Mutating a nanobody against a DUF4404 domain-containing protein

The target was a DUF4404 domain-containing protein: MQESINSVIDTVTSQLDDSPMKDLLSSALKSCADERMSELEMLLMAKKQGQLSEDEFQLELDRERLLVEAEMLTWQIAAKADVQKVVNKTFHALAKTIL

The starting binder was a 118-residue nanobody: EVQLVESGGGLVQPGRSLTLSCAASGFTVSDYLMGWYRQAPGKQRELVAAILDDRTIYADSVKGRFTISRDNAKNSIYLQMNSLRPEDTALYYCARVDVIDGETVYVWGQGTQVTVSS

The predicted pose of the binder on its target:
């Protein structure tokens, strides 16, 4: 794995409109991803090394996405729709970073 | 009336420490996501740290140097700033963050100036 998960988060959140919410969403997402870091890195590495089928990878990545979304919502930074947008974009970018 | 009052700013030399305080009135700090933001001249206001319950988040630029804390008995939050650098020079604001009707709403204090200069 050559790209950091935090680099992906920075890229995705840099696309948000400037506001105090942008920094909160970015920092909270890094914190939530950090709690899942070993699982995410293992999953991304296994995909890069051909150890998972595409279906297996997407299933496991989607499970991680839902866990991160749930934790993000506990922060009370933004409405569910705003949280979902940022989390969905991040995980979409993570999947593409490997491919 | 909801009010946030920051204090503790000042002029300090690089490498030194300061503690900022934010006293809240009109609400209970432990019920909300509370945070510190800062704004340097000519720059956008940026997040420094936030606290909700026992969880904290920090901007990358301050991790390991700054610590946010809450004292529920004093209805206050604090920012311990260690190893201060010239780039930490800014007006520091306390903030309450709430989500009302699907929108994020902020209450801001007036700010306290921190100047780090040799």
């Amino acid at each position: 794995m050559q790209e950091s998960i935090n680099s992906v988060i920075d890229t995705v959140t840099s696309q948000l409109d400037d506001s105090p919410m942008k920094d909160l969403l970015s920092s909270a997402l890094k914190s939530c991803a950090d709690e899942r870091m070993s699982e995410l890195e293992m999953l991304l590495m296994a995909k890069k090394q051909g150890q998972l089928s595409e279906d297996e990878f997407q299933l496991e990545l989607d499970r991680e996405r839902l866990l991160v979304e749930a934790e993000m919502l506990t922060w009370q930074i933004a409405a569910k729709a705003d949280v979902q947008k940022v989390v969905n974009k991040t995980f979409h970018a993570l999947a593409k970073t490997i491919l | 009336e909801v009010q946030l009052v920051e204090s503790g700013g000042g002029l300090v030399q690089p490498g030194r420490s300061l503690t900022l305080s934010c006293a809240a009135s009109g609400f209970t700090v432990s019920d909300y996501l509370m945070g510190w933001y800062r704004q340097a001249p000519g720059k956008q206001r940026e997040l420094v740290a936030a606290i909700l319950d026992d969880r904290t988040i920090y901007a990358d630029s301050v991790k390991g140097r700054f610590t946010i804390s809450r004292d529920n008995a004093k209805n206050s939050i604090y920012l311990q700033m260690n190893s201060l650098r010239p780039e930490d020079t800014a007006l520091y604001y306390c903030a309450r963050v709430d989500v009302i009707d699907g929108e994020t709403v902020y209450v801001w204090g007036q700010g306290t100036q921190v100047t780090v200069s040799s």

The site comprised target helical residues, mainly within P20 to S31 and E71 to W75, and the target loop Q76 to A79. The nanobody's CDR2 gathered around target W75, CDR3 ran along the loop, and L33 of CDR1 lay against target L24, W75 and I77. Framework residues covered target P20, D23 and K30.

Numbering is sequential along each chain, not by an antibody scheme, and residues belong to the binder unless marked as the target's. Every structure and effect described here was computed by a prediction model, not measured. Each trial was compared with the parent sequence, the best design up to that point.

Trial 1 was R55→K/V97→G, which I read as a predicted loss for binding. In CDR2, R55 had formed a salt bridge with target E71, hydrogen-bonded to the side chain and backbone of target T74, and rested on target T74 and W75. Lysine kept only the tryptophan contact. In CDR3, glycine gave up the packing of V97 on target L24. L33 also lost target L24, and Y106 lost its hydrogen bond to the target M21 backbone. This trial alone could not separate the two mutations.

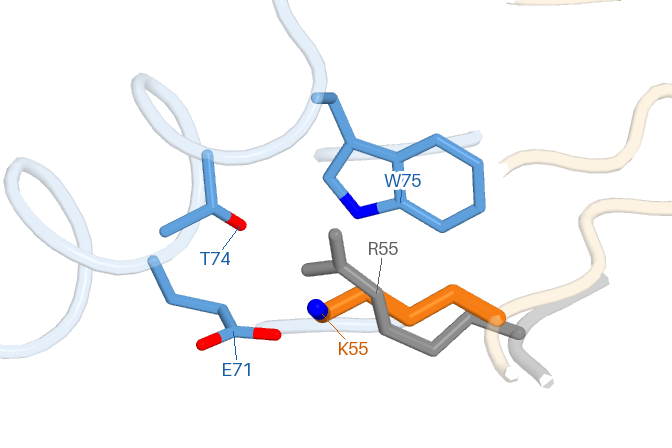
R55→K beside target E71, T74 and W75, with the old side chain gray, the new one orange and target residues blue. These views use one predicted model apiece and draw its polar contacts as dashes; only those that persist from model to model count as bonds in the text.

Trial 2 made R55→K alone, and the model said the interface stayed about as strong, so the parent sequence stood. Lysine lost the salt bridge but still hydrogen-bonded to target T74 and leaned on target W75. That pointed to V97→G, alone or in combination, as the likely trouble in trial 1.

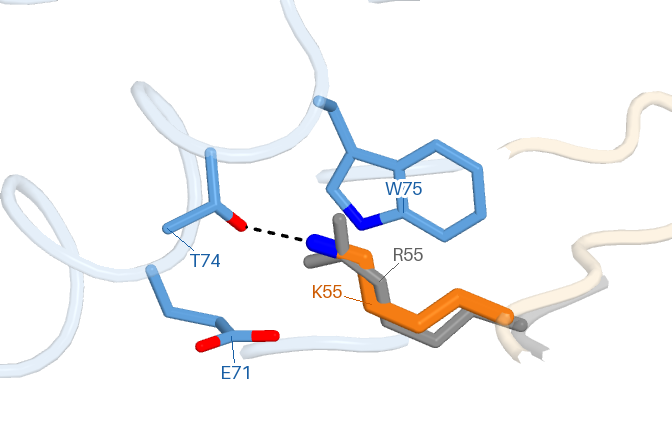
R55→K with target E71, T74 and W75.

Trial 3, L52→I in CDR2, was predicted to be affinity-reducing. Both isomers sat against target W75 and Q76, so the contacts did not explain the drop.

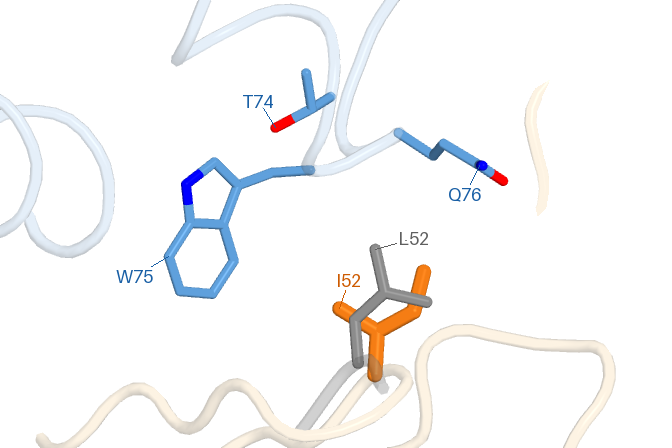
L52→I with target T74, W75 and Q76.

Trial 4, R55→S, was a large predicted loss for binding. Serine touched target W75 but made none of arginine's polar contacts, presumably being too short to reach. L33 also came away from target L24, and L52 from target Q76.

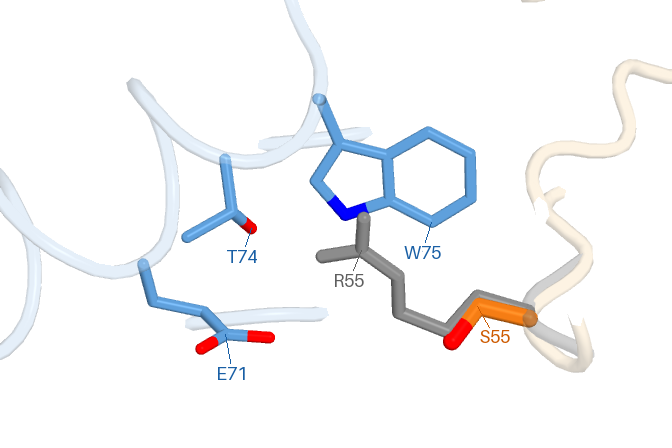
R55→S with target E71, T74 and W75.

In trial 5, the model said V97→T strengthened the interface, and it entered the parent sequence. Valine had packed against target L24, whereas threonine only grazed target L24, Q76 and I77, and framework Y37 lost its hydrogen bond to the target P20 backbone. A hydroxyl on a valine-sized side chain may have suited the edge of the target loop, but no new bond accounted for the gain.

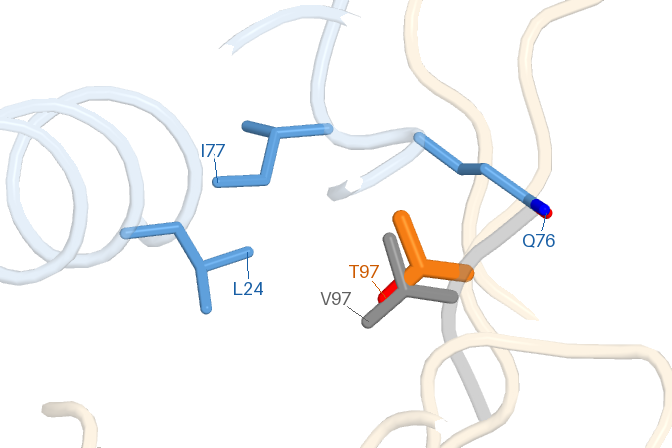
V97→T with target L24, Q76 and I77.

Trial 6, L52→V, was computed to be roughly affinity-neutral and was not kept. Valine still met target W75 and Q76. The backbone of D31 gained a hydrogen bond to target Q76, while L33 lost target W75 and the L47 backbone lost its bond to target D23. Those shifts may have cancelled.

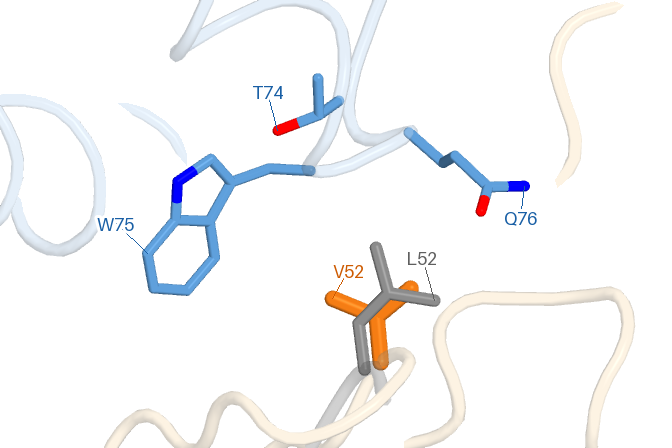
L52→V with target T74, W75 and Q76.

Trial 7, R55→Y, amounted to a large predicted loss for binding. The model could not place the nanobody reliably, leaving no new contacts to read. I suspect a neutral, rigid ring could not replace arginine's bonds to target E71 and T74.

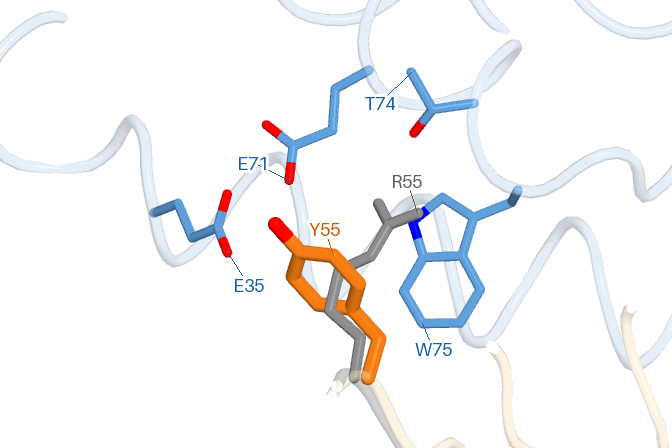
R55→Y with target E35, E71, T74 and W75.

In trial 8, the model said T56→V/G102→I greatly weakened the interface. T56 in CDR2 had only brushed target W75, and G102 in CDR3 target A79 and D82. The variant had no trustworthy docked position. Glycine permits turns that isoleucine resists, so CDR3 may have been distorted, but neither mutation was tested alone.

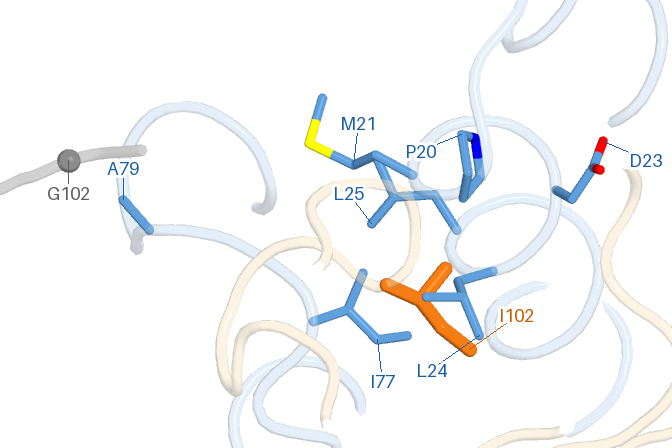
G102→I, with the variant laid onto the parent sequence's pose, near target residues including M21, L24, I77 and A79.

Trial 9, T104→M in CDR3, was predicted to be strongly affinity-reducing. Threonine had hydrogen-bonded to the backbone of target I77, and with methionine the binding geometry became uncertain. Either the missing hydroxyl or the extra length could have been responsible.

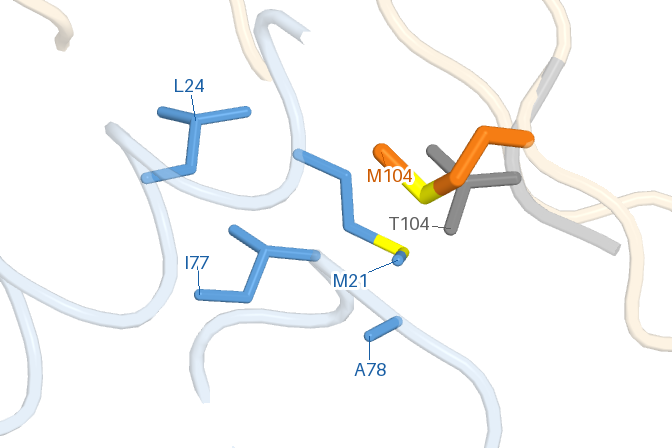
T104→M with target M21, L24, I77 and A78.

Trial 10, T104→V, was a large loss for predicted binding. Valine lost the hydrogen bond and merely skimmed target M21 and I77, while L52 lost target Q76 and V99 lost target A79. Since valine has nearly threonine's shape, I inferred that the hydroxyl was what both replacements lacked, probably because it pinned CDR3 to the target loop.

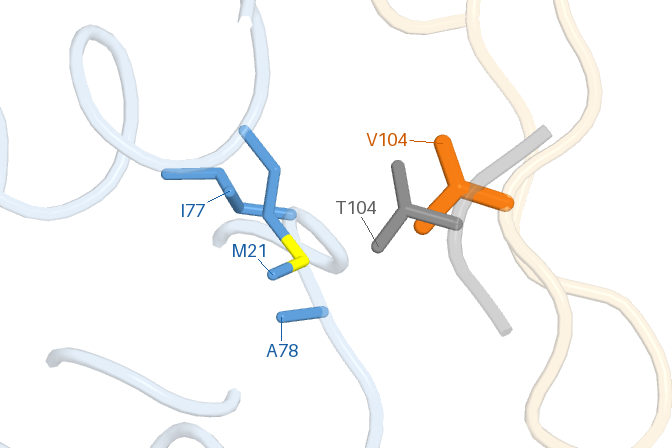
T104→V with target M21, I77 and A78.

In trial 11, the model found that D98→T strengthened the interface, and it joined T97 in the parent sequence. Neither side chain at this CDR3 position made a lasting target contact. The effect was presumably indirect, perhaps through loop shape or the removal of a negative charge from a binder approaching an acidic protein.

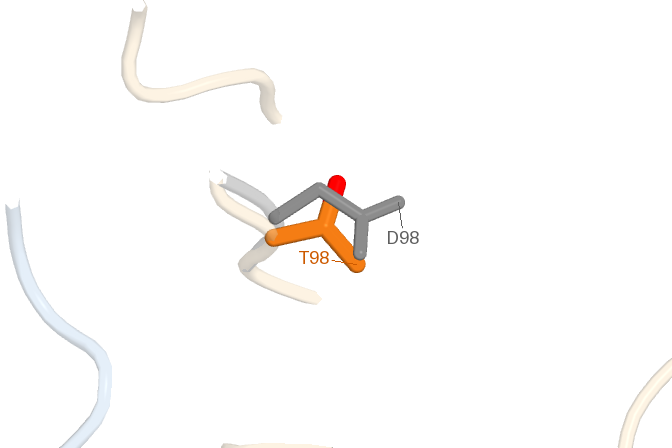
D98→T, with no target residue close enough to be drawn.

Trial 12, L52→R/Y106→F, was predicted to be affinity-enhancing, and both mutations were carried forward. Arginine kept leucine's packing against target W75 and Q76 and added a hydrogen bond to the latter, as a long aliphatic stem with a polar tip can. In CDR3, phenylalanine gave up tyrosine's bond to the target M21 backbone, stayed on target P20 and gained a hydrophobic contact with target L24. Either mutation, or both, could have supplied the gain.

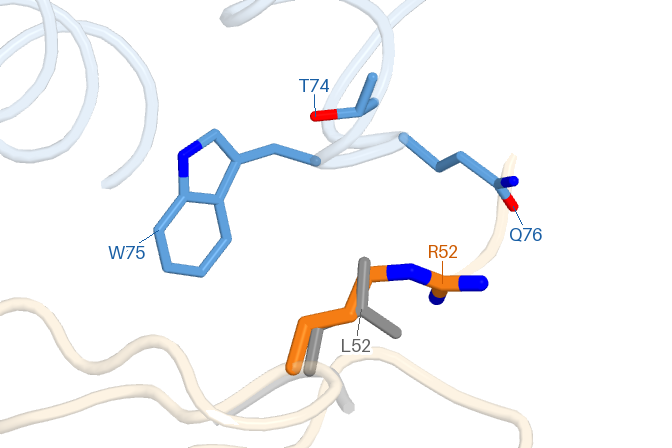
L52→R with target T74, W75 and Q76.

Trial 13, R52→Y/R55→K, came out as a predicted loss for binding. Y52 preserved the contacts of R52 and added packing against target T74. K55 kept the salt bridge to target E71, the contact with target W75 and a hydrogen bond to target T74, but lost the packing and backbone bond to that threonine. The contacts did not single out a culprit.

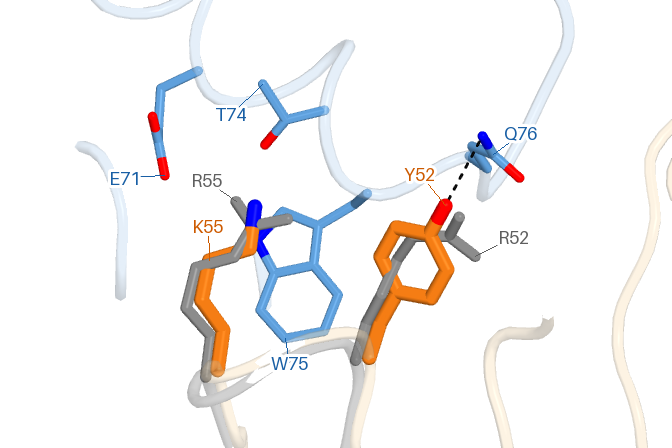
R52→Y/R55→K with target E71, T74, W75 and Q76.

Trial 14 made R55→K alone in the same parent sequence, and the modelled interface held about level, so arginine stayed. Lysine made the same contacts as in trial 13. That implicated R52→Y in the earlier loss, at least alongside K55, despite tyrosine's extra packing.

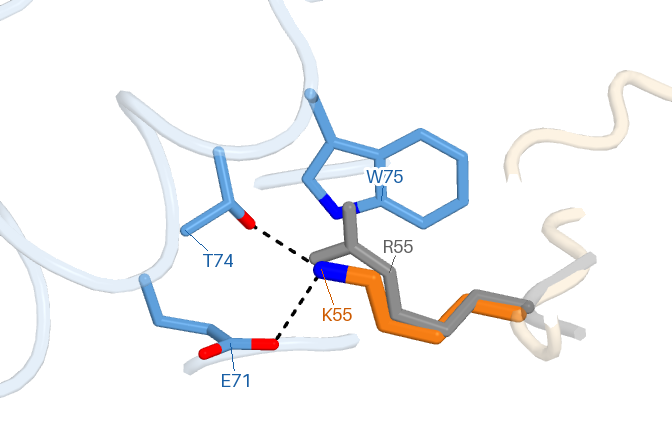
R55→K with target E71, T74 and W75.

Trial 15, R55→W, was computed to be strongly affinity-reducing. Tryptophan lay against target W75 but bonded to neither target E71 nor T74, and a new contact between V99 and target Q76 did not compensate. Taken with serine, tyrosine and lysine, this suggested that the position needed a flexible reach and a positive, hydrogen-bonding tip.

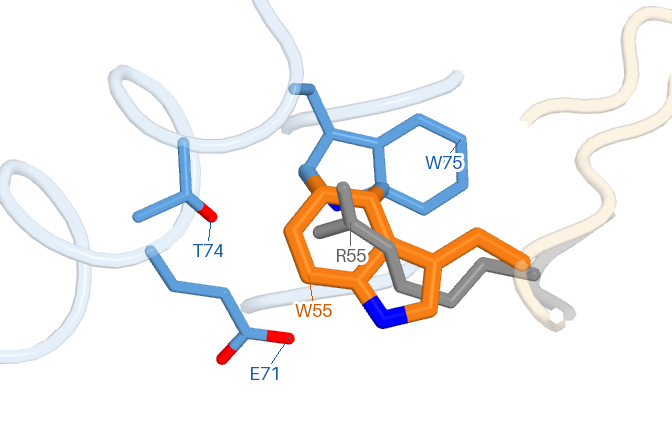
R55→W with target E71, T74 and W75.

Trial 16, I57→L in CDR2, was a non-event for predicted binding and was not kept. Leucine covered target S27, A28 and W75 as isoleucine had, and a new hydrogen bond from the Y58 backbone to target S27 brought no clear benefit.

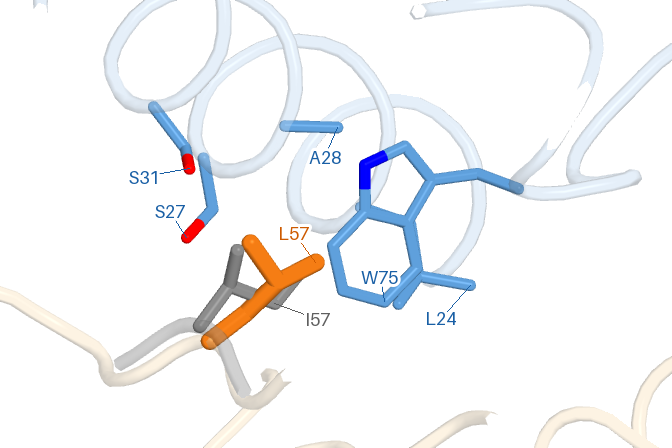
I57→L with target L24, S27, A28, S31 and W75.

The best design came from trial 12 and carried L52→R/V97→T/D98→T/Y106→F. Its interface was confidently modelled and predicted to be far better than the starting one. Its sequence was: EVQLVESGGGLVQPGRSLTLSCAASGFTVSDYLMGWYRQAPGKQRELVAAIRDDRTIYADSVKGRFTISRDNAKNSIYLQMNSLRPEDTALYYCARTTVIDGETVFVWGQGTQVTVSS

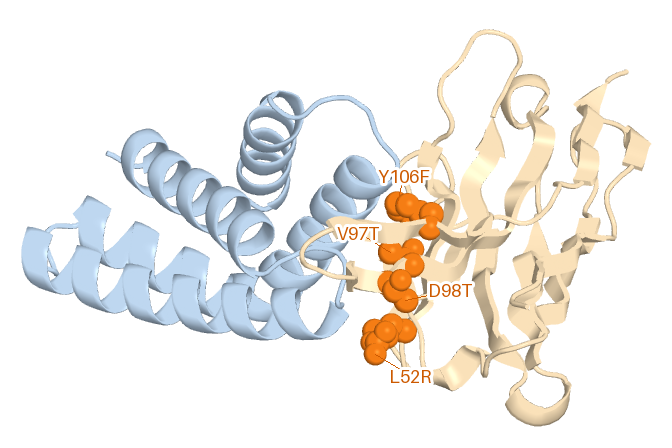
The final complex, with the target pale blue, the binder pale orange and side chains that differ from the start as orange spheres.

Against this target, the predictions favored two polar anchors: a long, positive side chain at binder position 55, arginine or lysine, facing target E71 and T74, and threonine at 104, bonded to the target I77 backbone. Between them lay hydrophobic packing, with L33, L47 and F106 on target L24, L33 and either isoleucine or leucine at 57 on target W75, and Y37, F106 and W108 around target P20. L33 and the framework contacts, including the salt bridge from D60 to target K30, were never varied.

The predictions also favored threonines at 97 and 98, and R52 together with F106. They disfavored serine or aromatic rings at 55, nonpolar replacements at 104 and isoleucine at 52. On the weaker evidence of paired mutations, they also argued against tyrosine at 52, glycine at 97 and T56→V/G102→I.